Side chains at a minibinder interface with a DUF1876 protein

The starting design is a 79-residue minibinder that pairs its first strand with a strand of the target, a DUF1876 domain-containing protein, and rests its helix against the target's helix.

Target: MPHTEEWKVRLYLFEEEDRTKARVVLDTGTKQLTGHGAAHRNPVDPDVPEIGDELAAGRALYDLGRQLVEVADRDLERMNSPENGRRAGPSSDRTVPTPEHMRRG

Starting design: VREIEMRIVRNKDEPDIDAGVSLIVFLGDTVARFEPSGRVTVTAASGRPSRAAREFLRRFRPPLIALVRGDAAWLRRRR

The predicted pose of the binder on its target:
């Protein structure tokens, strides 16, 4: 029984002629999330053919992080949701009907 | 296709969930551990990491450190 929680993550890099695509797969045992990223090859920089790899990988990891936050927010909304609250948006004043920006339009 | 295996490790003994996580990256016979402090520990079974492993770590160290320090908060929101 570990004091830690571990998630398996795999990063796949697909090097193409004009760009690198990246896919990051996280498996928590109960769900699987995938992040994507891509980066064009820089033709003025022939010394560094893998610069597209690091940009694509960084973008895929960042995309995965966004999804993890988004999933957590959805789970919280379902747990705590009165069914009407999320339709009005999470603004601090949900009892006010629509803001009347458009009442002058 | 190039495949890079990693593990995200969360310390469950840390009561504040914003303390970050560790990332372990497997690069052939080389293992690199990124800690929330920004410390990176590299161990190679053959004694010295290959040129490819060292280049990967040199290029990816800043974004991976940012991940373990900044992205750890979003990993903890899954309670």

Every structure and binding verdict here is computed rather than measured. Each candidate changes binder residues in the running best, initially the starting design.

Candidate 1 makes Glu55→Arg and Phe60→Asn in the helix. Glu55 has no lasting contact, while Phe60 lies against target Asp53, Glu54 and Ala57. Does this variant lose affinity?

Result: No, predicted affinity rises greatly, and both changes are kept. The binder shifts: Arg55 forms a salt bridge with target Glu54, Asn60 hydrogen-bonds to the backbone of target Gly58, and binder Pro63 meets target Gly58, Leu61 and Tyr62. Charge pairing and a smaller polar side chain may suit this acidic stretch, though their contributions are not separated.

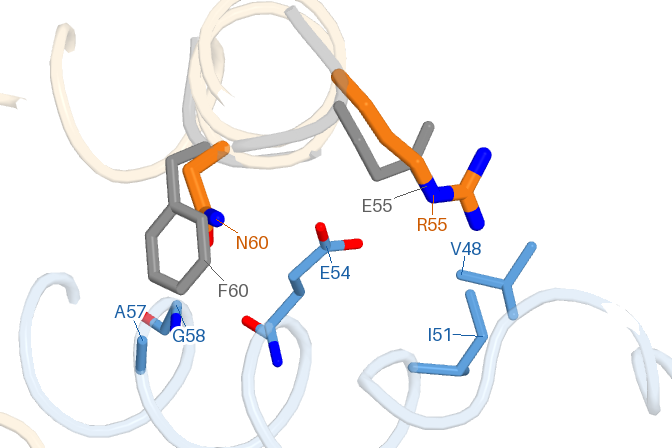
Phe60→Asn and Glu55→Arg near target Glu54 and Gly58, with the old binder overlaid on the new pose, old side chains gray, new ones orange and target residues blue. These views use one predicted model apiece and draw its polar contacts as dashes; the text counts only contacts that most of the models share.

Candidate 2 makes Asp71→Ala in the helix, where Asp71 grazes target Trp7 and Leu68. Might this make a weaker binder?

Result: Not weaker; predicted stronger, in fact, so it becomes the running best. Ala71 grazes the same residues. Binder Leu75 gains contact with target Trp7, while binder Arg10 loses that contact and its salt bridge to target Glu5. Removing a charge from beside a hydrophobic patch probably helps.

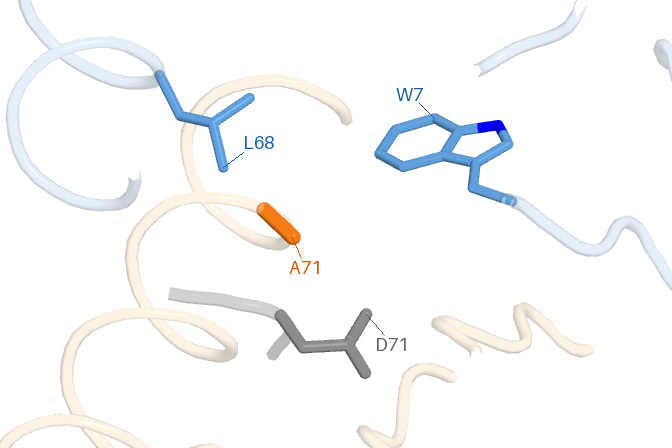
Asp71→Ala near target Trp7 and Leu68.

Candidate 3 makes Ile4→Asp and Leu67→Asn. Strand residue Ile4 meets target Leu11 through backbone hydrogen bonding and packing, and helix residue Leu67 touches target Leu64. Would this variant outcompete the running best?

Result: No, it is predicted to lose badly and is dropped. Asp4 loses the strand pairing and only brushes target Val9, while Asn67 hydrogen-bonds to the backbone of target Leu61. Polar groups probably replace hydrophobic packing poorly at one or both sites.

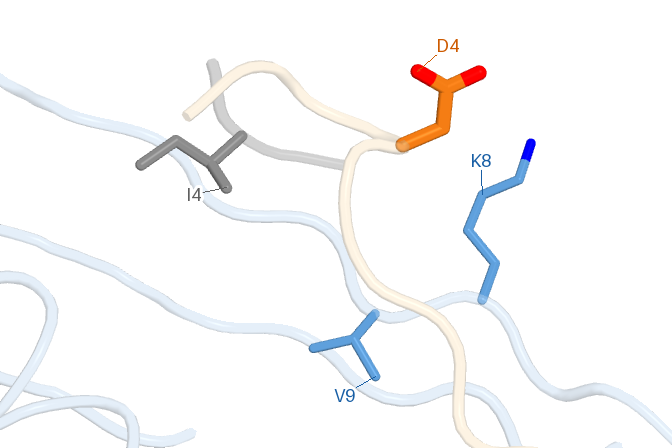
Ile4→Asp near target Lys8 and Val9, with the old binder overlaid on the new pose.

Candidate 4 makes Ala45→Asp in a loop and Arg78→Met in the helix. Neither original residue holds a target contact. Would it bind better or worse?

Result: Neither; predicted binding is about the same, and the running best stands. Asp45 makes no lasting contact and Met78 only skims target Asp75, so both seem peripheral.

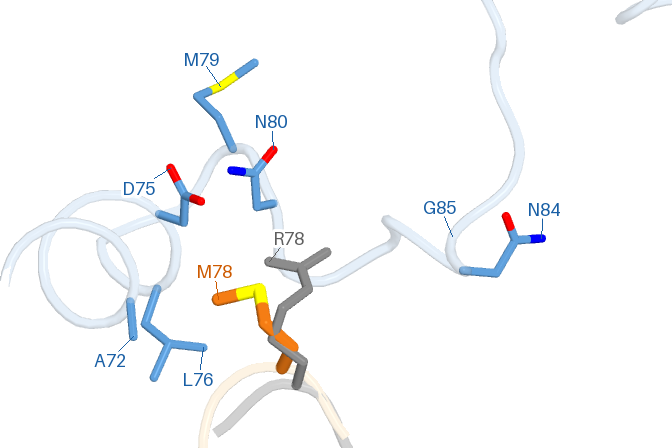
Arg78→Met near target Asp75, Leu76 and Met79.

Candidate 5 makes Val9→Tyr and Arg77→Ala. Strand residue Val9 touches target Glu6, and helix residue Arg77 forms a salt bridge with target Asp73. Can it be ordered without fear of losing binding?

Result: Yes, binding is expected to improve, and both changes carry forward. Tyr9 still touches target Glu6, now joined by binder Arg7, while Ala77 settles against target Ala72 and Leu76. A close nonpolar fit may outweigh the lost salt bridge, though this comparison cannot divide the credit.

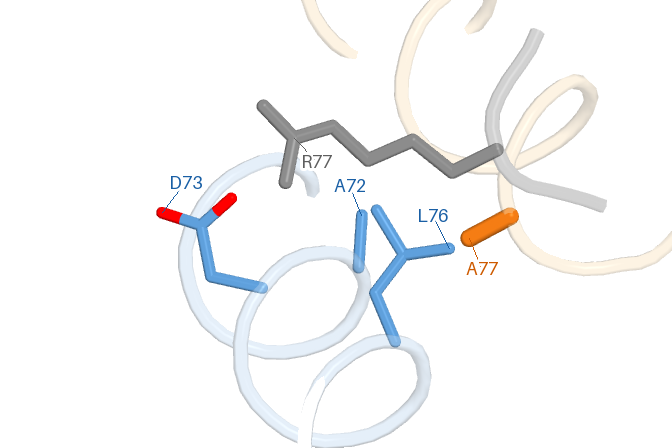
Arg77→Ala near target Ala72, Asp73 and Leu76.

Candidate 6 makes Val1→Trp and Arg78→Tyr. Terminal Val1 rests on target Phe14, and Arg78 now pairs with target Asp75. Is there reason to worry about binding?

Result: Yes, it is predicted to worsen, so neither change stays. Trp1 only brushes target Leu13, Tyr78 finds no stable partner, and binder Ala77 loses target Leu76. The bulky rings seem unable to replace the contacts they remove.

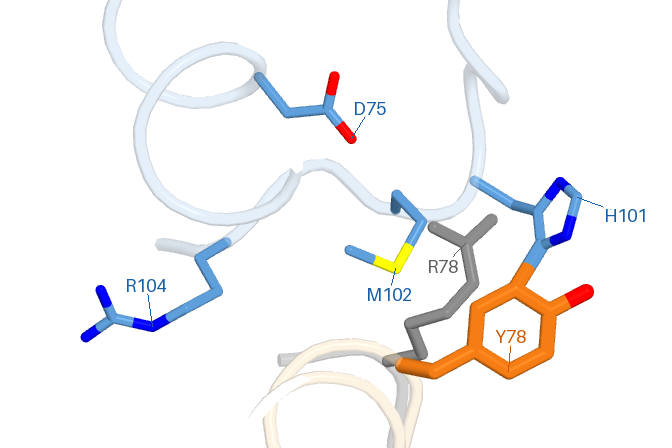
Arg78→Tyr near target Asp75, His101 and Met102.

Candidate 7 makes Asn60→Asp and Ala77→Leu in the helix. Asn60 hydrogen-bonds to the backbone of target Gly58, and Ala77 touches target Ala72 and Leu76. Does this variant lose affinity?

Result: Yes, modelled affinity falls, and it is set aside. Asp60 loses the hydrogen bond, and Leu77 retains only target Ala72. Aspartate lacks asparagine's amide donor and brings negative charge near target Glu54, while leucine may be too large. Either could explain the loss.

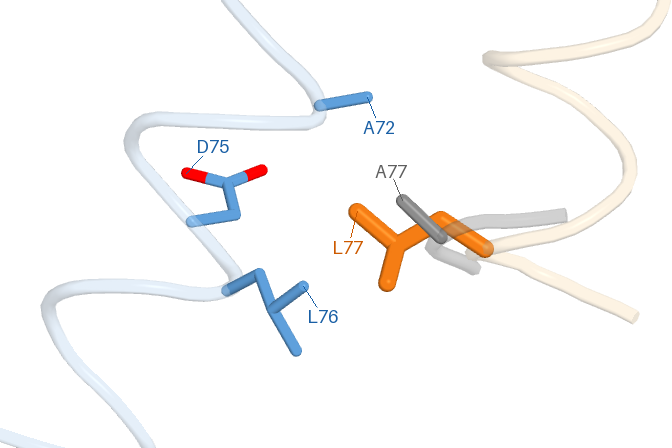
Ala77→Leu near target Ala72 and Leu76.

Candidate 8 makes Arg59→Leu and Trp74→Tyr in the helix. Arg59 touches target Glu54, and Trp74 lies among target Trp7, Lys31, Leu68 and Val71. Might these changes weaken the binder?

Result: No, it is computed to be stronger, and both are kept. Leu59 adds contact with target Ile51, while Tyr74 retains the hydrophobic neighbors but leaves target Lys31. Binder Phe56 also reaches target Ala57, and binder Arg2 pairs with target Asp53. Extra nonpolar packing plausibly contributes.

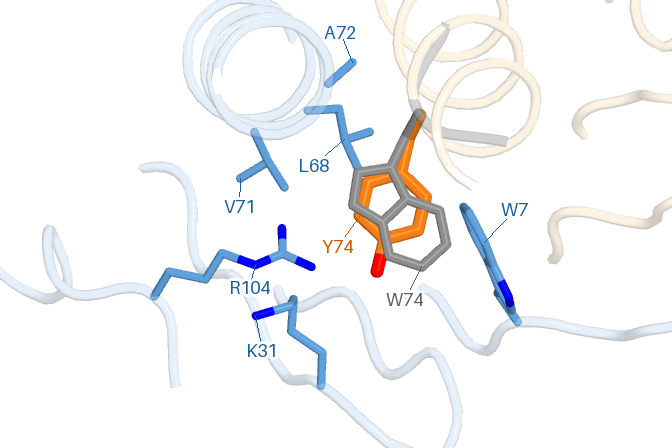
Trp74→Tyr near target Trp7, Lys31, Leu68 and Val71.

Candidate 9 makes Arg2→Met and Arg10→Lys in the binder's strand. Their backbones pair with target Leu13 and Glu5 respectively, and Arg2 has its salt bridge to target Asp53. Would it outcompete the running best?

Result: Plausibly not; they are predicted to be evenly matched, and nothing is adopted. The salt bridge goes but both backbone pairings survive, suggesting that the backbone matters more here.

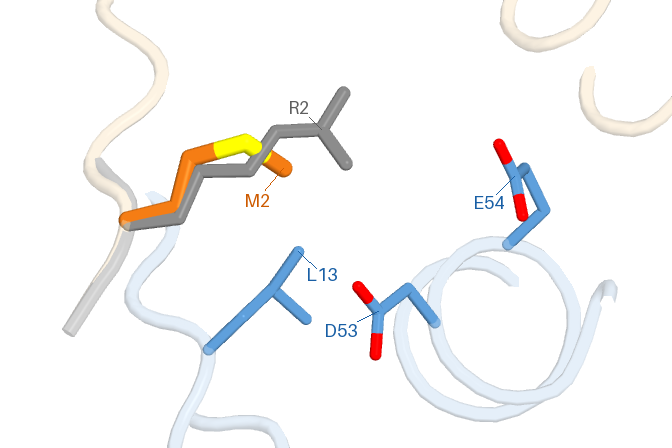
Arg2→Met near target Leu13 and Asp53.

Candidate 10 makes Leu64→Phe and Leu75→Pro in the binder's helix. These leucines touch target Leu61 and Trp7 respectively. Would it bind better or worse?

Result: Worse than the running best, by prediction, so it is dropped. Phe64 still touches target Leu61, while Pro75 meets target Ala72 instead of Trp7. Proline may distort the helix, though crowding by phenylalanine is also possible.

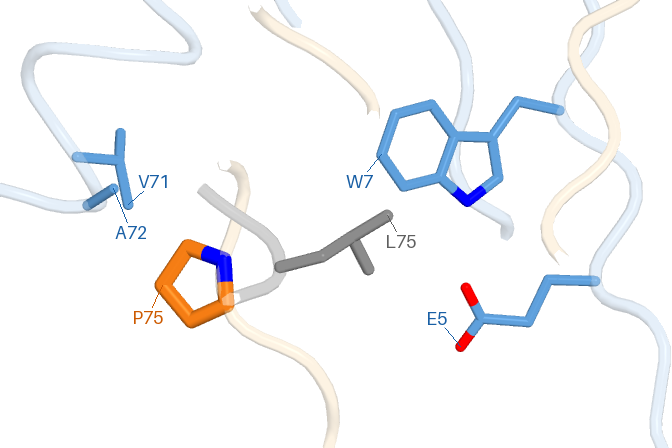
Leu75→Pro near target Trp7 and Ala72.

Candidate 11 makes Glu3→Tyr and Arg55→Lys. Strand residue Glu3 forms a salt bridge with target Arg10 and touches target Tyr12, while Arg55 pairs with target Glu54. Can these be made without sacrificing binding?

Result: Yes, binding is expected to hold steady, and the running best stays. Tyr3 lies against the same target residues, perhaps trading charge pairing for packing. Lys55 preserves its salt bridge and hydrogen-bonds to the backbone of target Glu50.

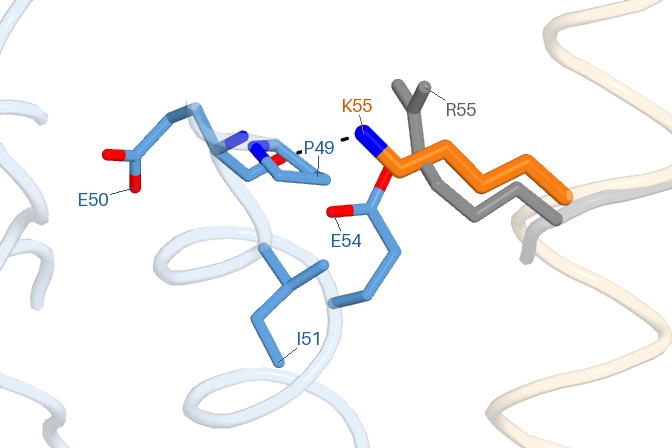
Arg55→Lys near target Glu50 and Glu54.

Candidate 12 makes Asn60→Phe and Tyr74→Trp. Asn60 hydrogen-bonds to the target backbone at Glu54 and Gly58, and Tyr74 touches target Trp7, Leu68 and Val71. Should we worry about wrecking binding?

Result: Yes, binding is predicted to worsen greatly, and both changes are rejected. Trp74 keeps those contacts, but Phe60 packs without the hydrogen bonds, and binder Met6 and Phe56 lose some packing. Position 60 is the likelier cause, although it does not change alone.

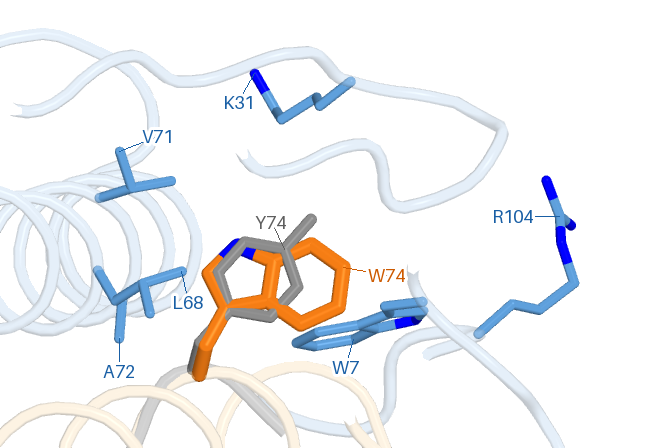
Tyr74→Trp near target Trp7, Leu68 and Val71.

Candidate 13 makes Tyr9→Val in the strand, where Tyr9 touches and hydrogen-bonds to target Glu6. Does this variant lose affinity?

Result: No, predicted affinity is preserved, and the running best keeps Tyr9. Val9 touches target Glu6 without the hydrogen bond. This suggests that Arg77→Ala supplies most of candidate 5's gain.

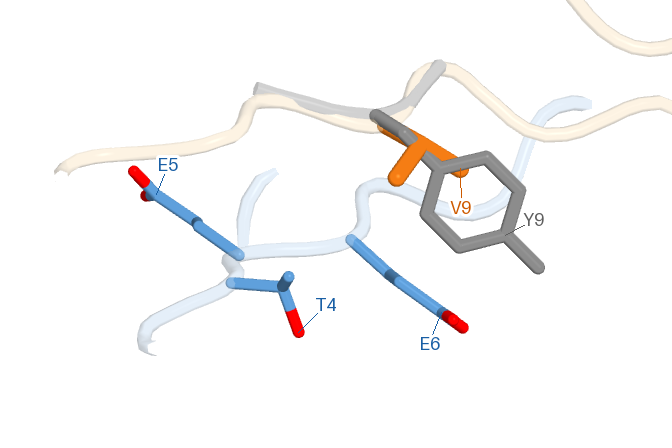
Tyr9→Val near target Glu6.

Candidate 14 makes Ile8→Ala and Tyr74→Asp. Strand residue Ile8 sits against target Trp7 and Val9, and Tyr74 against target Trp7, Leu68 and Val71. Might this be a weaker binder?

Result: Yes, weaker as modelled, and it is discarded. Ala8 keeps its backbone pairing but loses target Val9. Asp74 gains a salt bridge to target Lys31 but retains only Leu68 of its former neighbors. Thinner hydrophobic cover around target Trp7 probably accounts for the drop.

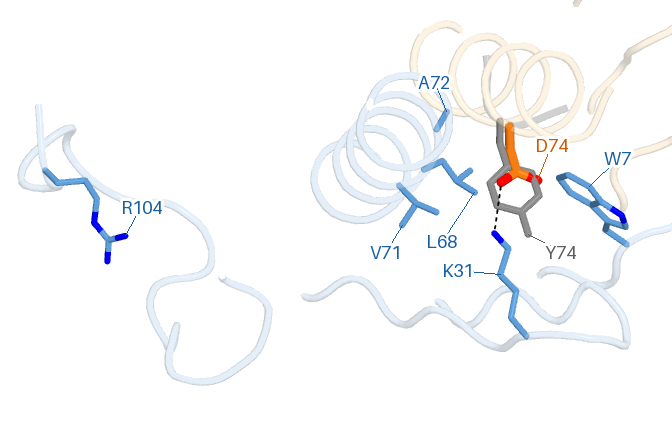
Tyr74→Asp near target Trp7, Lys31 and Leu68.

Candidate 15 makes Asn11→Tyr at the strand's end, where Asn11 grazes target His3. Would it outcompete the running best?

Result: Plausibly not; the predictions look even, so Asn11 stays. Tyr11 rests more fully on target His3, but this edge contact apparently adds little.

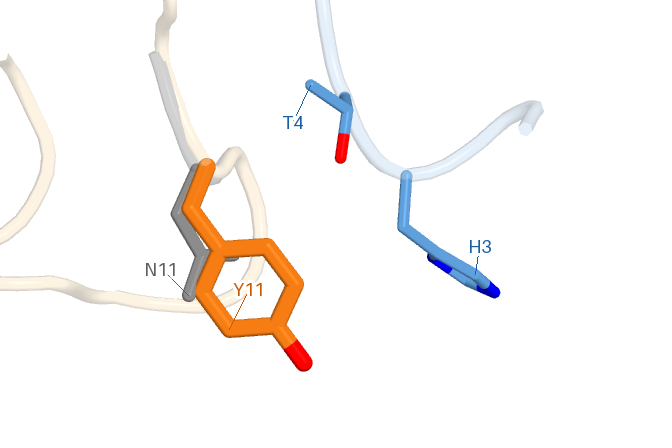
Asn11→Tyr near target His3 and Thr4.

Candidate 16 makes Arg7→Ala and Arg10→Lys in the binder's strand. Arg7 forms a salt bridge with target Glu6, touches target Lys8 and lies near target Arg10. Binder Arg10 pairs its backbone with target Glu5. Would binding be better or worse?

Result: Neither; it is computed to be about the same, and neither change is kept. Ala7 makes only glancing contacts, and Lys10 preserves the pairing. Losing an attraction may be offset by relieving repulsion from target Arg10.

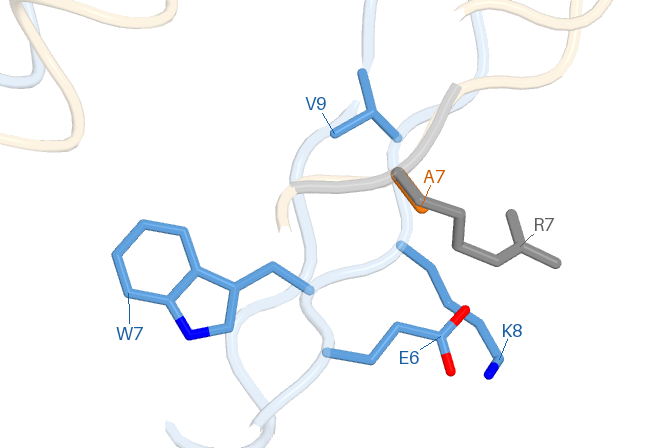
Arg7→Ala near target Glu6 and Lys8.

Candidate 17 makes Arg55→Val in the helix, where Arg55 forms a salt bridge with target Glu54. Can it be ordered without risking binding?

Result: Yes, predicted binding holds steady, and the running best is unchanged. Val55 only skims target Glu54, so the bridge seems dispensable. That points to Phe60→Asn as the main source of candidate 1's gain.

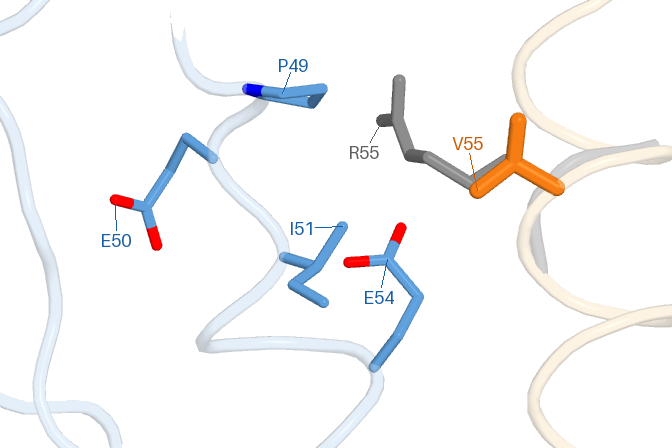
Arg55→Val near target Ile51 and Glu54.

The best design overall is candidate 8, predicted to bind far better than the start, with a confidently modelled interface. It carries Val9→Tyr, Glu55→Arg, Arg59→Leu, Phe60→Asn, Asp71→Ala, Trp74→Tyr and Arg77→Ala.

Final design: VREIEMRIYRNKDEPDIDAGVSLIVFLGDTVARFEPSGRVTVTAASGRPSRAARRFLRLNRPPLIALVRGAAAYLRARR

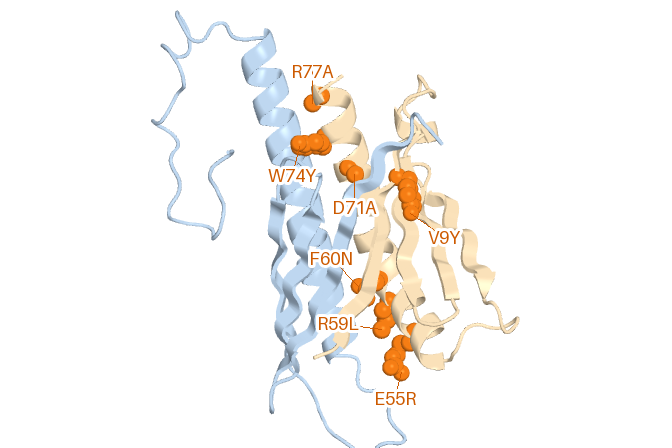
The final complex, with the target pale blue, the binder pale orange and side chains that differ from the start as orange spheres.

The predictions favor a binder whose strand pairs with the target's through the backbone at binder positions 2, 4, 6, 8 and 10, with hydrophobic Ile4, Met6 and Ile8 covering target Leu11, Val9 and Trp7. On the binder's helix, they favor asparagine at 60 to hydrogen-bond with the target backbone, and small, uncharged alanine at 71 and probably 77. Leucine at 59, 64, 67 and 75 and an aromatic ring at 74 appear to suit the target's hydrophobic surface, although that evidence comes from paired changes.

The binder's salt bridges at 2, 3, 7 and 55 look replaceable, and positions 9, 11 and 45 tolerate the changes tried. The predictions argue against aspartate beside hydrophobic patches, phenylalanine or aspartate at 60 and, less certainly, a shortened side chain at 8, proline at 75, long side chains at 77 and bulky rings at the binder's ends.